Reshaping an antibody against acetolactate synthase

The starting design is an antibody Fv modelled against acetolactate synthase from Rhodosalinus halophilus. Its heavy chain sits over a helix and the target's C-terminal tail, while its light chain covers neighbouring strands and loops. Every structure and effect on binding described here comes from computation, with nothing measured in the lab.

Target sequence: MPLVVANIPALRAPVLHALRGAALGLVAGLPLGASEPAAPSGQPLEFVEVIAEELPEGPLLRYRYVAPEAGTLTFEAREADFAHLCQAHALPHARAAGQEPARIVVSLAEAPVAFAVYDPDVAQFFEAYRIEDGRCIWEPF

Starting design: VH: EVQLQQSGAELVRAGSSVKMSCKASGYTSTSDVDNWVKQRPGQGLEWIGYIIIRDGDTKYNEKFKGKTTLTVDKSSSTAYMQLRSLTSEDSAVYFCARRIRENGGKYLLYWGQGTTLTVSS VL: DIQMTQTTSSLSASLGDRVTISCRASQDIEFFLNWYQQKPDGTVKLLIYYASSLQSGVPSRFSGSGSGTDYSLTISNLEQEDIATYFCQQTYYAPLTFGGGTKLEIK

Modelled complex:
């Protein structure tokens, strides 16, 4: 049963619904690998989507997040968050979906922005990683 | 004030090697990335590769693999590029361009003045 | 490799003009594009990063725009000091390739 009720006003239903026999299956859109991403800085984060693209050396996956406080962090703190998101969220999430990416791009936007749309009022930050032997190796362009 | 100082012009014979340097000053971050760029006379710009100052990790343009070795002296914030087996096609101006990581998320990238390499037959 | 194309290799304009320099990528580069200015004496400076963000100290008469594969640098109110060659560079995926450059001259 259901225990799922850790609820909480702000939590409302969206976080955990319907879990019955389909309890876990019902949250299939957010498997455990997608458990709320957390960052070493403690900044609030929301995972939005993954965009896939094929490159000659293998898949490129773009993991997009909304992080309203990203611009207030020191570079070092934000860098640690990016690296953690690649290694502890994005790569496991991709592998759980059966993908072996050659490269992962992590993006943090301070407000929601649609993919491939530029909004000059929304700060965005990007870091790229090549994947070698299960490790995210920073490619600081 | 951030400054990138590259080593002086070189005149060398074909078949030899040369090592040039790029020293940064005026900031304290070590998360910097030193890019190297080639420009032949009257030509465009060609990215050679980068080296990360804090740990020496590199990425090369495949065209320059085997020709080029990038190294770093972290304590002096100096990056080095060695070119080997020089030919006249290596005659060019070589720039370092350093991406500096600062708080607040600003993108800071500065270019050195360039090092002219002339390879004689 | 991602190819970057600046179709116009040379451009003449008058002081005070508004000029636009184009850059096209062989694939979507998601705003990962820098613009550089190389003065006649050979010195190079970053003008624009991430397609539209100005580097610190760059005059506001410079602006960048575009998306996907098509990007532009605009110089409004052209000044004598803007005589230079302008290069785009994609920073999306290595090798980090440059466009061929657009040389800007004042009539």
């Amino acid at each position: 049963m259901p225990l799922v009720v850790a609820n909480i006003p702000a939590l409302r239903a969206p976080v955990l619904h319907a879990l019955r026999g389909a309890a876990l299956g019902l949250v299939a859109g957010l498997p455990l690998g997608a458990s709320e991403p957390a960052a070493p800085s403690g900044q609030p984060l929301e995972f939005v989507e993954v965009i896939a693209e094929e490159l000659p050396e293998g898949p490129l996956l773009r993991y997009r997040y909304v992080a309203p406080e990203a611009g207030t962090l020191t570079f070092e703190a934000r860098e640690a968050d990016f690296a953690h998101l690649c290694q502890a969220h994005a790569l496991p999430h991709a592998r759980a979906a059966g993908q072996e990416p050659a490269r992962i791009v992590v993006s943090l936007a301070e407000a929601p922005v649609a993919f491939a749309v530029y909004d000059p009022d929304v700060a965005q930050f990007f870091e790229a990683y090549r994947i070698e032997d299960g490790r995210c190796i920073w490619e600081p362009f | 004030e951030v400054q990138l100082q590259q080593s002086g012009a070189e005149l060398v014979r074909a078949g030899s090697s040369v090592k040039m340097s790029c020293k940064a000053s005026g900031y304290t971050s070590t998360s910097d990335v030193d890019n190297w760029v080639k420009q032949r006379p009257g030509q465009g710009l060609e990215w050679i590769g980068y080296i990360i100052i804090r740990d020496g990790d590199t990425k090369y343009n495949e065209k320059f693999k085997g020709k080029t070795t990038l190294t770093v002296d972290k304590s002096s914030s100096t990056a080095y590029m060695q070119l080997r087996s020089l030919t006249s096609e290596d005659s060019a101006v070589y720039f370092c361009a350093r991406r500096i990581r600062e708080n607040g998320g600003k993108y800071l990238l500065y270019w050195g003045q360039g090092t002219t390499l002339t390879v004689s037959s | 490799d991602i190819q970057m194309t600046q179709t116009t290799s040379s451009l003449s304009a008058s002081l005070g003009d508004r000029v636009t320099i184009s850059c096209r990528a062989s694939q979507d580069i998601e705003f990962f594009l820098n613009w550089y200015q190389q003065k006649p004496d050979g010195t190079v400076k970053l003008l624009i990063y991430y397609a539209s963000s100005l580097q610190s100290g760059v005059p506001s008469r410079f602006s960048g725009s575009g998306s996907g594969t098509d990007y532009s640098l605009t110089i409004s109110n052209l000044e004598q000091e803007d005589i230079a060659t302008y290069f785009c560079q994609q920073t999306y995926y290595a090798p980090l390739t440059f466009g061929g450059g657009t040389k800007l001259e004042i009539k």

Residues are numbered sequentially along each chain. Heavy-chain Val33, Tyr50 and Ile52 gather around the target's Trp138, Pro140 and Phe141, while heavy-chain Arg54, Lys59 and Arg101 pair with target Glu79, Glu139 and Glu127, respectively. Light-chain aromatics rest on target Leu55, Leu60, Ala116 and Phe126. Each mutant is compared with the parent sequence, meaning the best design so far.

What happens with light-chain Y49H/S52G, in the framework and adjoining CDR-L2?

Result: The pair is predicted to boost binding greatly and becomes the parent sequence. Neither tyrosine nor histidine at position 49 keeps steady contact with the target, and Gly52 gives up most of serine's packing against target Tyr118. Elsewhere, heavy-chain Val33 gains contact with target Trp138. Glycine may let the loop settle differently, but the two swaps' contributions cannot be separated.

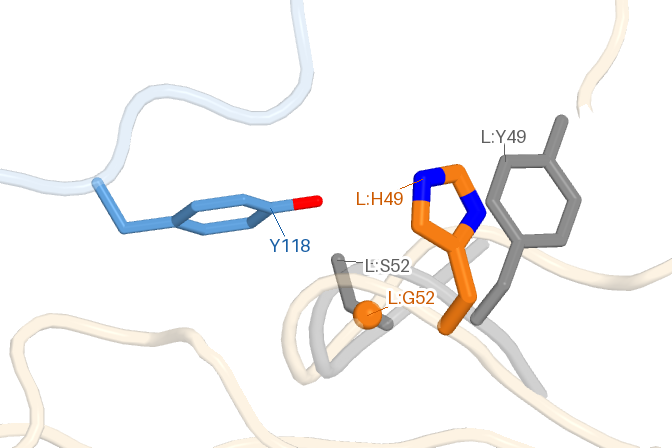
Light-chain Y49H/S52G near target Tyr118, with old side chains in gray, new ones in orange and target residues in blue. Dashes in these pictures mark polar contacts in a single prediction; the description keeps to bonds found in a majority of the models.

How does heavy-chain D57Y fare in CDR-H2?

Result: It is predicted to diminish binding sharply. In the parent sequence, Asp57 forms a salt bridge with target Arg130, which neutral tyrosine cannot replace. That loss is a plausible cause, though the mutant cannot be placed reliably on the target.

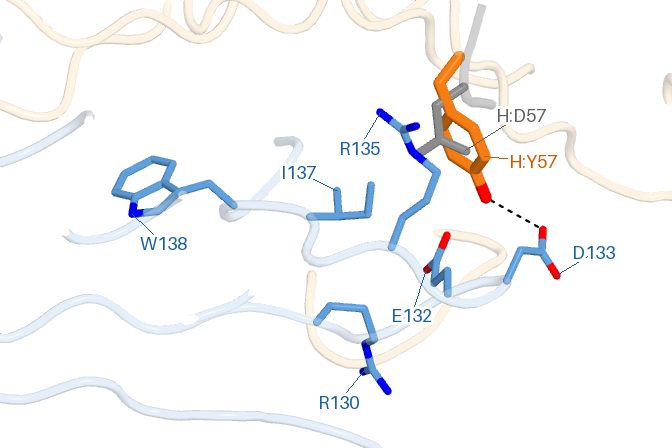
Heavy-chain D57Y with target Arg130, Ile137 and Trp138.

What about heavy-chain Y50K/G104Y, spanning CDR-H2 and CDR-H3?

Result: Together these swaps are predicted to diminish binding. Tyr50 lies against target Glu139, Pro140 and Phe141, whereas lysine offers just a hydrogen bond to the Pro140 backbone. Tyr104 reaches target Thr72, and heavy-chain Arg101 trades target Glu127 for Glu76. Lost aromatic packing may matter, but either swap could be responsible.

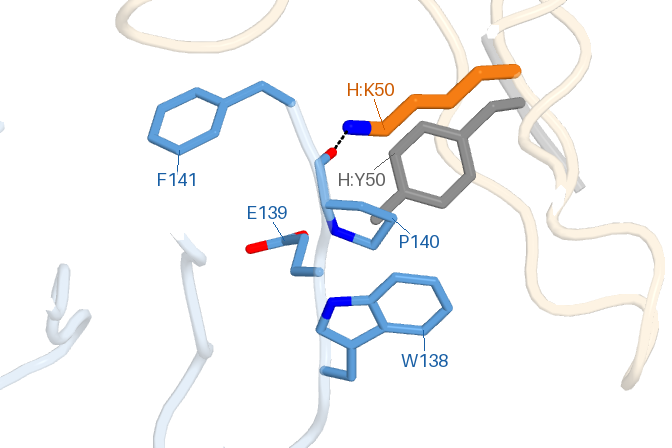
Heavy-chain Y50K beside target Trp138 through Phe141.

What does heavy-chain G105Y do in CDR-H3?

Result: Predicted binding is essentially unchanged, so the parent sequence stays. Gly105 only grazes target Arg78 and Phe125. Tyrosine rests against target Gln124 and hydrogen-bonds to its backbone, but heavy-chain Arg99 loses its salt bridge to target Glu127, perhaps cancelling the gain.

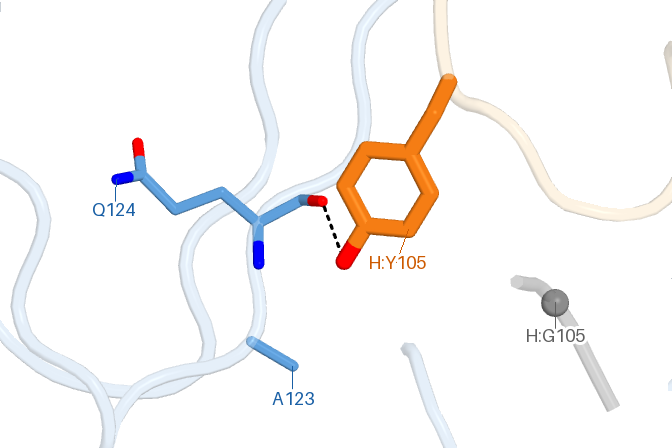
Heavy-chain G105Y near target Ala123 and Gln124, with the old binder laid onto the new pose.

What if heavy-chain Y50I in CDR-H2 accompanies light-chain Y92F in CDR-L3?

Result: This mutant is predicted to diminish binding greatly. Ile50 still meets target Pro140 and Phe141 but no longer Glu139. Phe92 adds packing against target Leu55 and Arg103, yet lacks the hydroxyl that bonds to target Glu53. Losing either tyrosine could account for the drop.

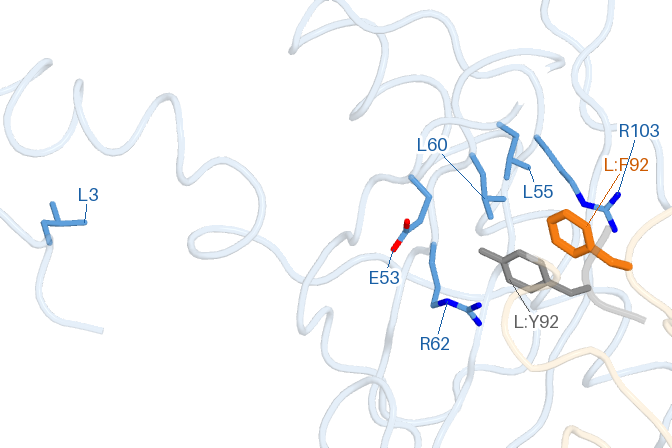
Light-chain Y92F among target Glu53, Leu55, Leu60 and Arg103.

How do heavy-chain R54Y in CDR-H2 and light-chain S53F in CDR-L2 perform together?

Result: They are predicted to diminish binding steeply, and no dependable complex emerges. Ser53 has little contact with target Tyr118 to lose, whereas Arg54 forms a salt bridge with target Glu79. The missing charge is a natural suspect, although it is not tested alone.

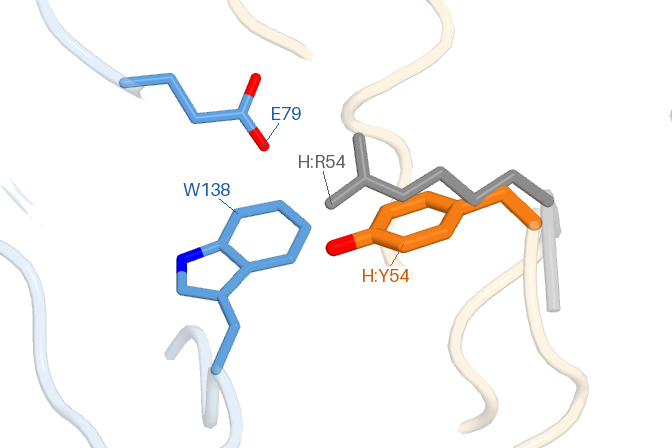
Heavy-chain R54Y laid onto the earlier design's pose, near target Glu79 and Trp138.

What follows from heavy-chain I52L in CDR-H2?

Result: The swap is predicted to diminish binding. Isoleucine touches target Trp138 and Pro140, while leucine keeps only Pro140, and heavy-chain Val33 also loses Trp138. Since these side chains are isomers, the position of the branch appears to matter for fitting against the tryptophan.

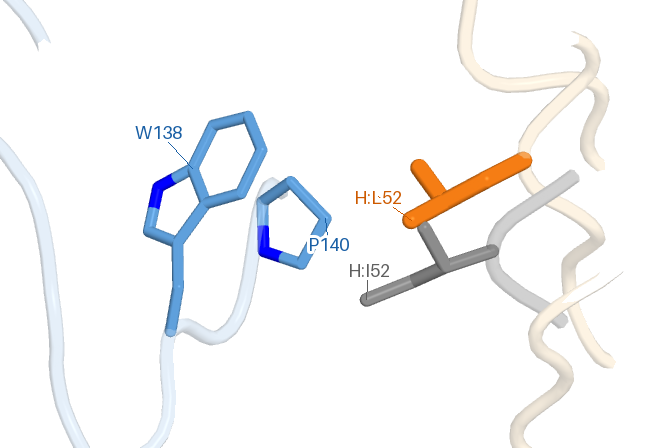
Heavy-chain I52L with target Trp138 and Pro140.

Where does light-chain F32K, in CDR-L1, lead?

Result: Lysine here is predicted to diminish binding severely, leaving the pose uncertain. Phe32 lies against target Arg62 and Phe126. The swap removes that aromatic surface and would put a positive charge near the arginine, probably a poor match on both counts.

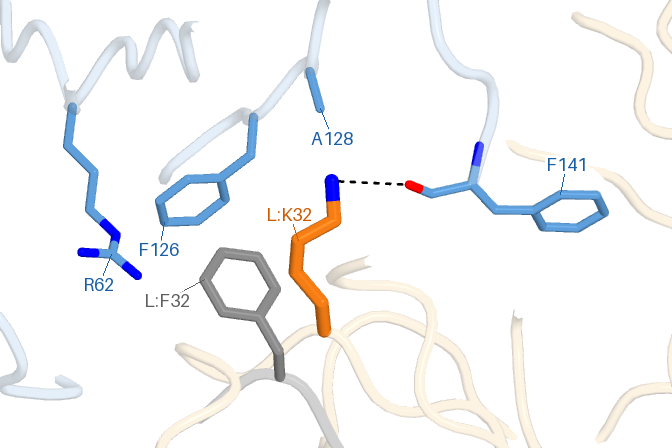
Light-chain F32K with target Arg62, Phe126 and Phe141.

And the neighbouring light-chain swap, F31W?

Result: This too is predicted to diminish binding greatly. Phe31 fits along the target loop of Ala116, Val117 and Tyr118. Tryptophan may be too large for that spot, though there is no trustworthy mutant structure to confirm it.

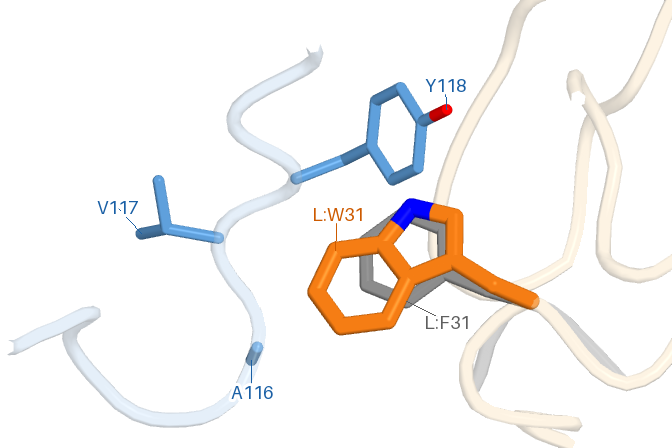
Light-chain F31W laid onto the earlier design's pose, beside target Ala116, Val117 and Tyr118.

What is the effect of light-chain E30I, also in CDR-L1?

Result: Isoleucine is predicted to boost binding, and the swap joins the parent sequence. Glu30 forms a salt bridge with target Arg62 but also sits near the negatively charged target Glu53. Ile30 sheds both interactions and keeps the packing against target Phe115, while light-chain Ala94 gains contact with target Phe141. Relief from repulsion, together with a nonpolar partner for Phe115, seems to outweigh the lost bridge.

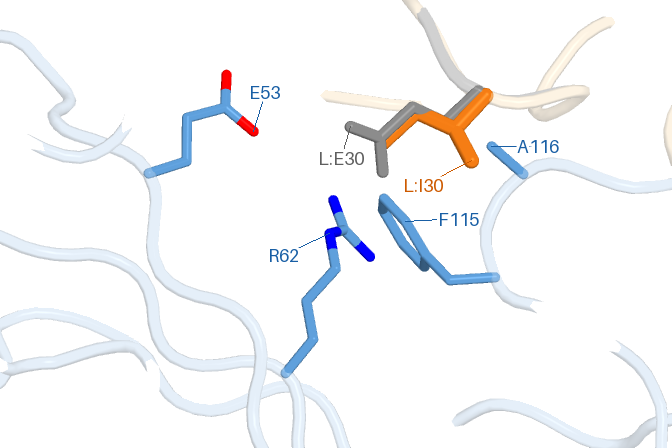
Light-chain E30I among target Glu53, Arg62, Phe115 and Ala116.

How does heavy-chain S31F/R54Y fare across CDR-H1 and CDR-H2?

Result: The combination is predicted to diminish binding sharply and yields no reliable pose. In the parent sequence, Ser31 hydrogen-bonds to target Glu79, while Arg54 pairs with that same acid and leans on target Trp138. Both mutants containing R54Y fare badly, which suggests the arginine matters, but each carries a second swap.

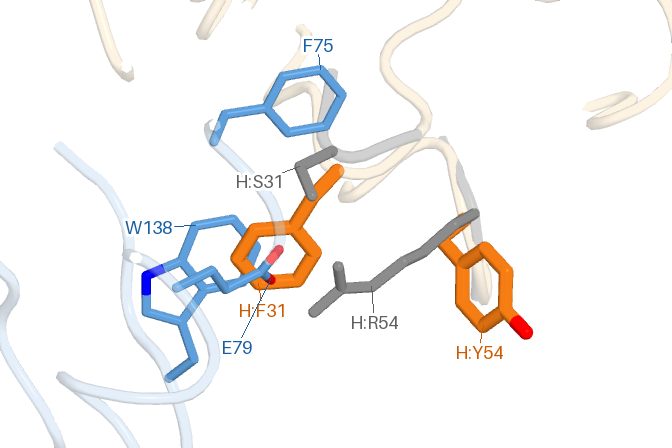
Heavy-chain S31F/R54Y laid onto the earlier design's pose, with target Phe75, Glu79 and Trp138.

What happens with light-chain Y50N in CDR-L2?

Result: It is predicted to boost binding and is carried into the parent sequence. Tyr50 presses against target Tyr118 and Phe126, which asparagine hardly reaches. However, light-chain Phe31 now meets Phe126, and light-chain Ser53 gains a backbone hydrogen bond to Tyr118. The smaller residue may give its neighbours room to engage.

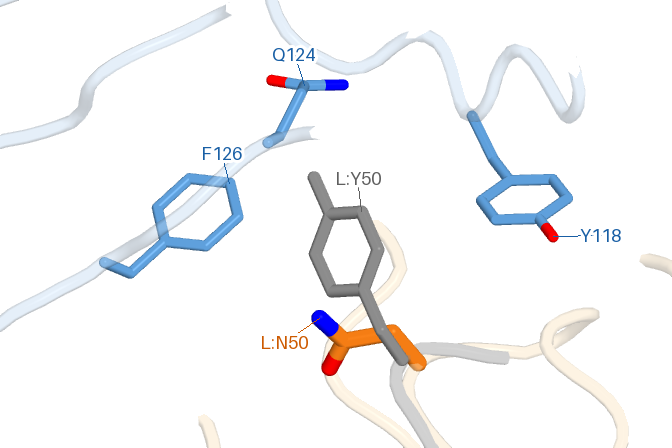
Light-chain Y50N near target Tyr118, Gln124 and Phe126.

What about light-chain G52M in the same loop?

Result: Methionine is predicted to diminish binding greatly. Gly52 by now makes a backbone hydrogen bond to target Tyr118, which methionine exchanges for side-chain packing. Heavy-chain packing on target Trp138 and Glu139 also thins. A larger residue here may hold the loop away and shift the whole antibody.

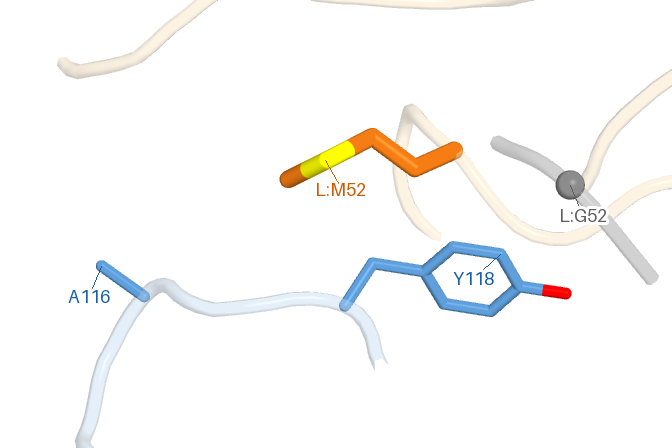
Light-chain G52M beside target Ala116 and Tyr118.

What does heavy-chain G104R do in CDR-H3?

Result: Binding is predicted to stay about level, and the swap is not kept. Like glycine, arginine only brushes the surface around target Gly71. Other CDR-H3 contacts disappear, including the bridge from heavy-chain Arg101 to target Glu127, so the contacts do not readily explain the even outcome.

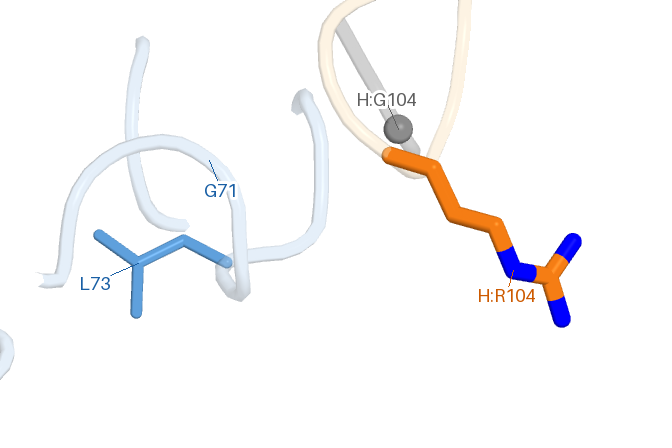
Heavy-chain G104R near target Gly71 and Leu73.

How does light-chain S53M perform in CDR-L2?

Result: It makes no appreciable difference to predicted binding, so serine stays. Methionine loses the backbone hydrogen bond to target Tyr118 but still lies against that residue. Its longer nonpolar side chain may make up the difference.

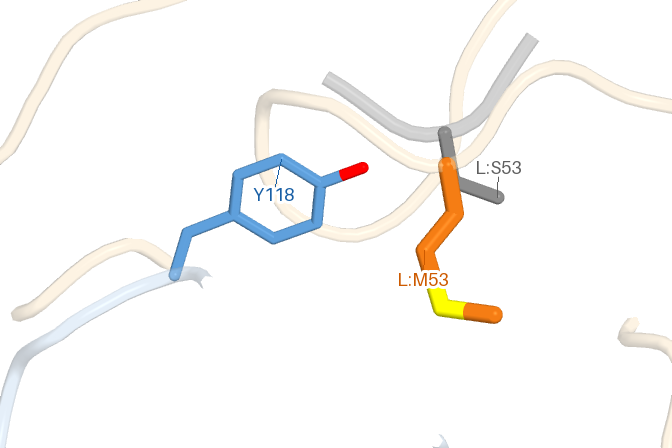
Light-chain S53M with target Tyr118.

What comes of heavy-chain G105W in CDR-H3?

Result: Tryptophan is predicted to diminish binding. Replacing a glycine that makes little contact, it merely skims target Gln124, without the hydrogen bond seen for tyrosine. Heavy-chain Tyr50 and Lys59 lose packing on target Glu139, and heavy-chain Arg54 loses target Trp138. This ring seems to disturb the interface while adding little of its own.

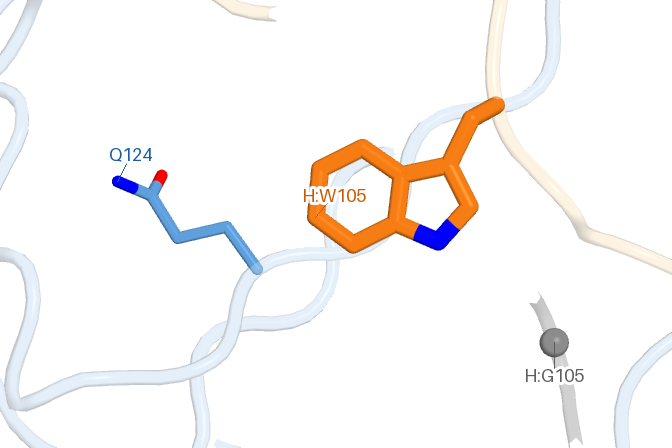
Heavy-chain G105W near target Gln124, with the old binder laid onto the new pose.

What if heavy-chain S31I in CDR-H1 is paired with light-chain A94I in CDR-L3?

Result: The two swaps are predicted to diminish binding. Ile31 trades serine's hydrogen bond to target Glu79 for packing against target Phe75 and Trp138, while Ile94 meets target Phe141 just as alanine does. Heavy-chain Asp57 also loses its bridge to target Arg130. The added bulk may not repay the lost polar contacts, though neither swap can be singled out.

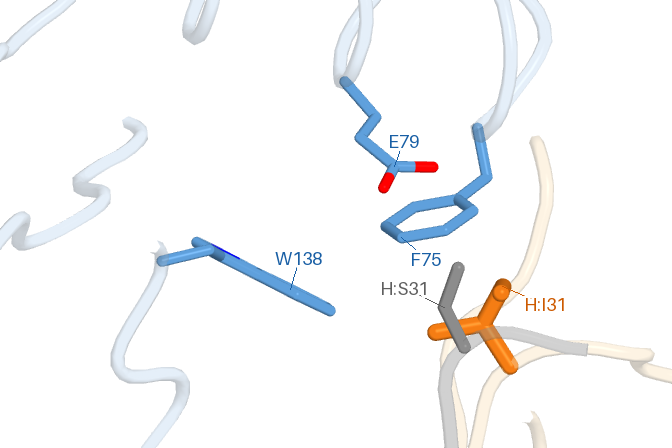
Heavy-chain S31I with target Phe75, Glu79 and Trp138.

The best design overall carries light-chain E30I/Y49H/Y50N/S52G and an unchanged heavy chain. It is predicted to bind far better than the starting design, and its interface is modelled with confidence.

Final design: VH: EVQLQQSGAELVRAGSSVKMSCKASGYTSTSDVDNWVKQRPGQGLEWIGYIIIRDGDTKYNEKFKGKTTLTVDKSSSTAYMQLRSLTSEDSAVYFCARRIRENGGKYLLYWGQGTTLTVSS VL: DIQMTQTTSSLSASLGDRVTISCRASQDIIFFLNWYQQKPDGTVKLLIHNAGSLQSGVPSRFSGSGSGTDYSLTISNLEQEDIATYFCQQTYYAPLTFGGGTKLEIK

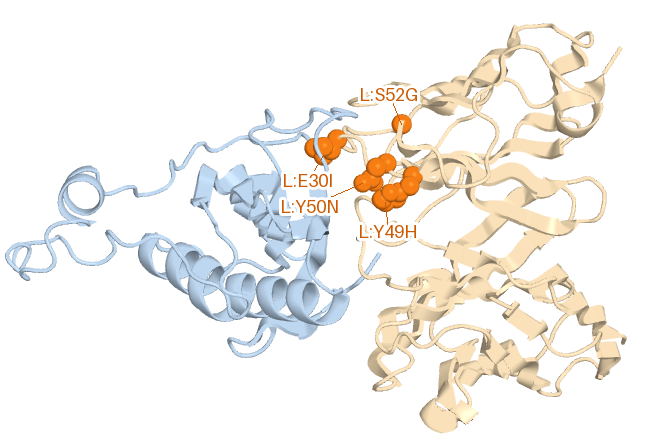
The whole final complex, with the target in pale blue, the binder in pale orange and side chains that differ from the start as orange spheres.

So what does this target want? At its tail, from Trp138 to Phe141, the predictions favor closely fitted nonpolar surfaces: an aromatic at heavy-chain Tyr50 and beta-branched side chains at heavy-chain Val33 and Ile52. Around that patch they favor matched polar partners, with heavy-chain Ser31 and Arg54 facing target Glu79, heavy-chain Asp57 facing target Arg130, and heavy-chain Lys59, Arg99 and Arg101 meeting the target acids Glu139 and Glu127.

On the light chain, the predictions favor nonpolar Ile30 against target Phe115, phenylalanines at positions 31 and 32 around target Phe126, and probably the Tyr92 hydroxyl toward target Glu53. Smaller residues at light-chain positions 50 and 52 appear to let the loop backbone reach target Tyr118. The predictions argue against a negative charge at light-chain position 30, a positive one at 32 and extra bulk at 31 or 52. They also discourage trading the CDR-H2 salt bridges for aromatics, and show no gain from enlarging heavy-chain Gly104 or Gly105.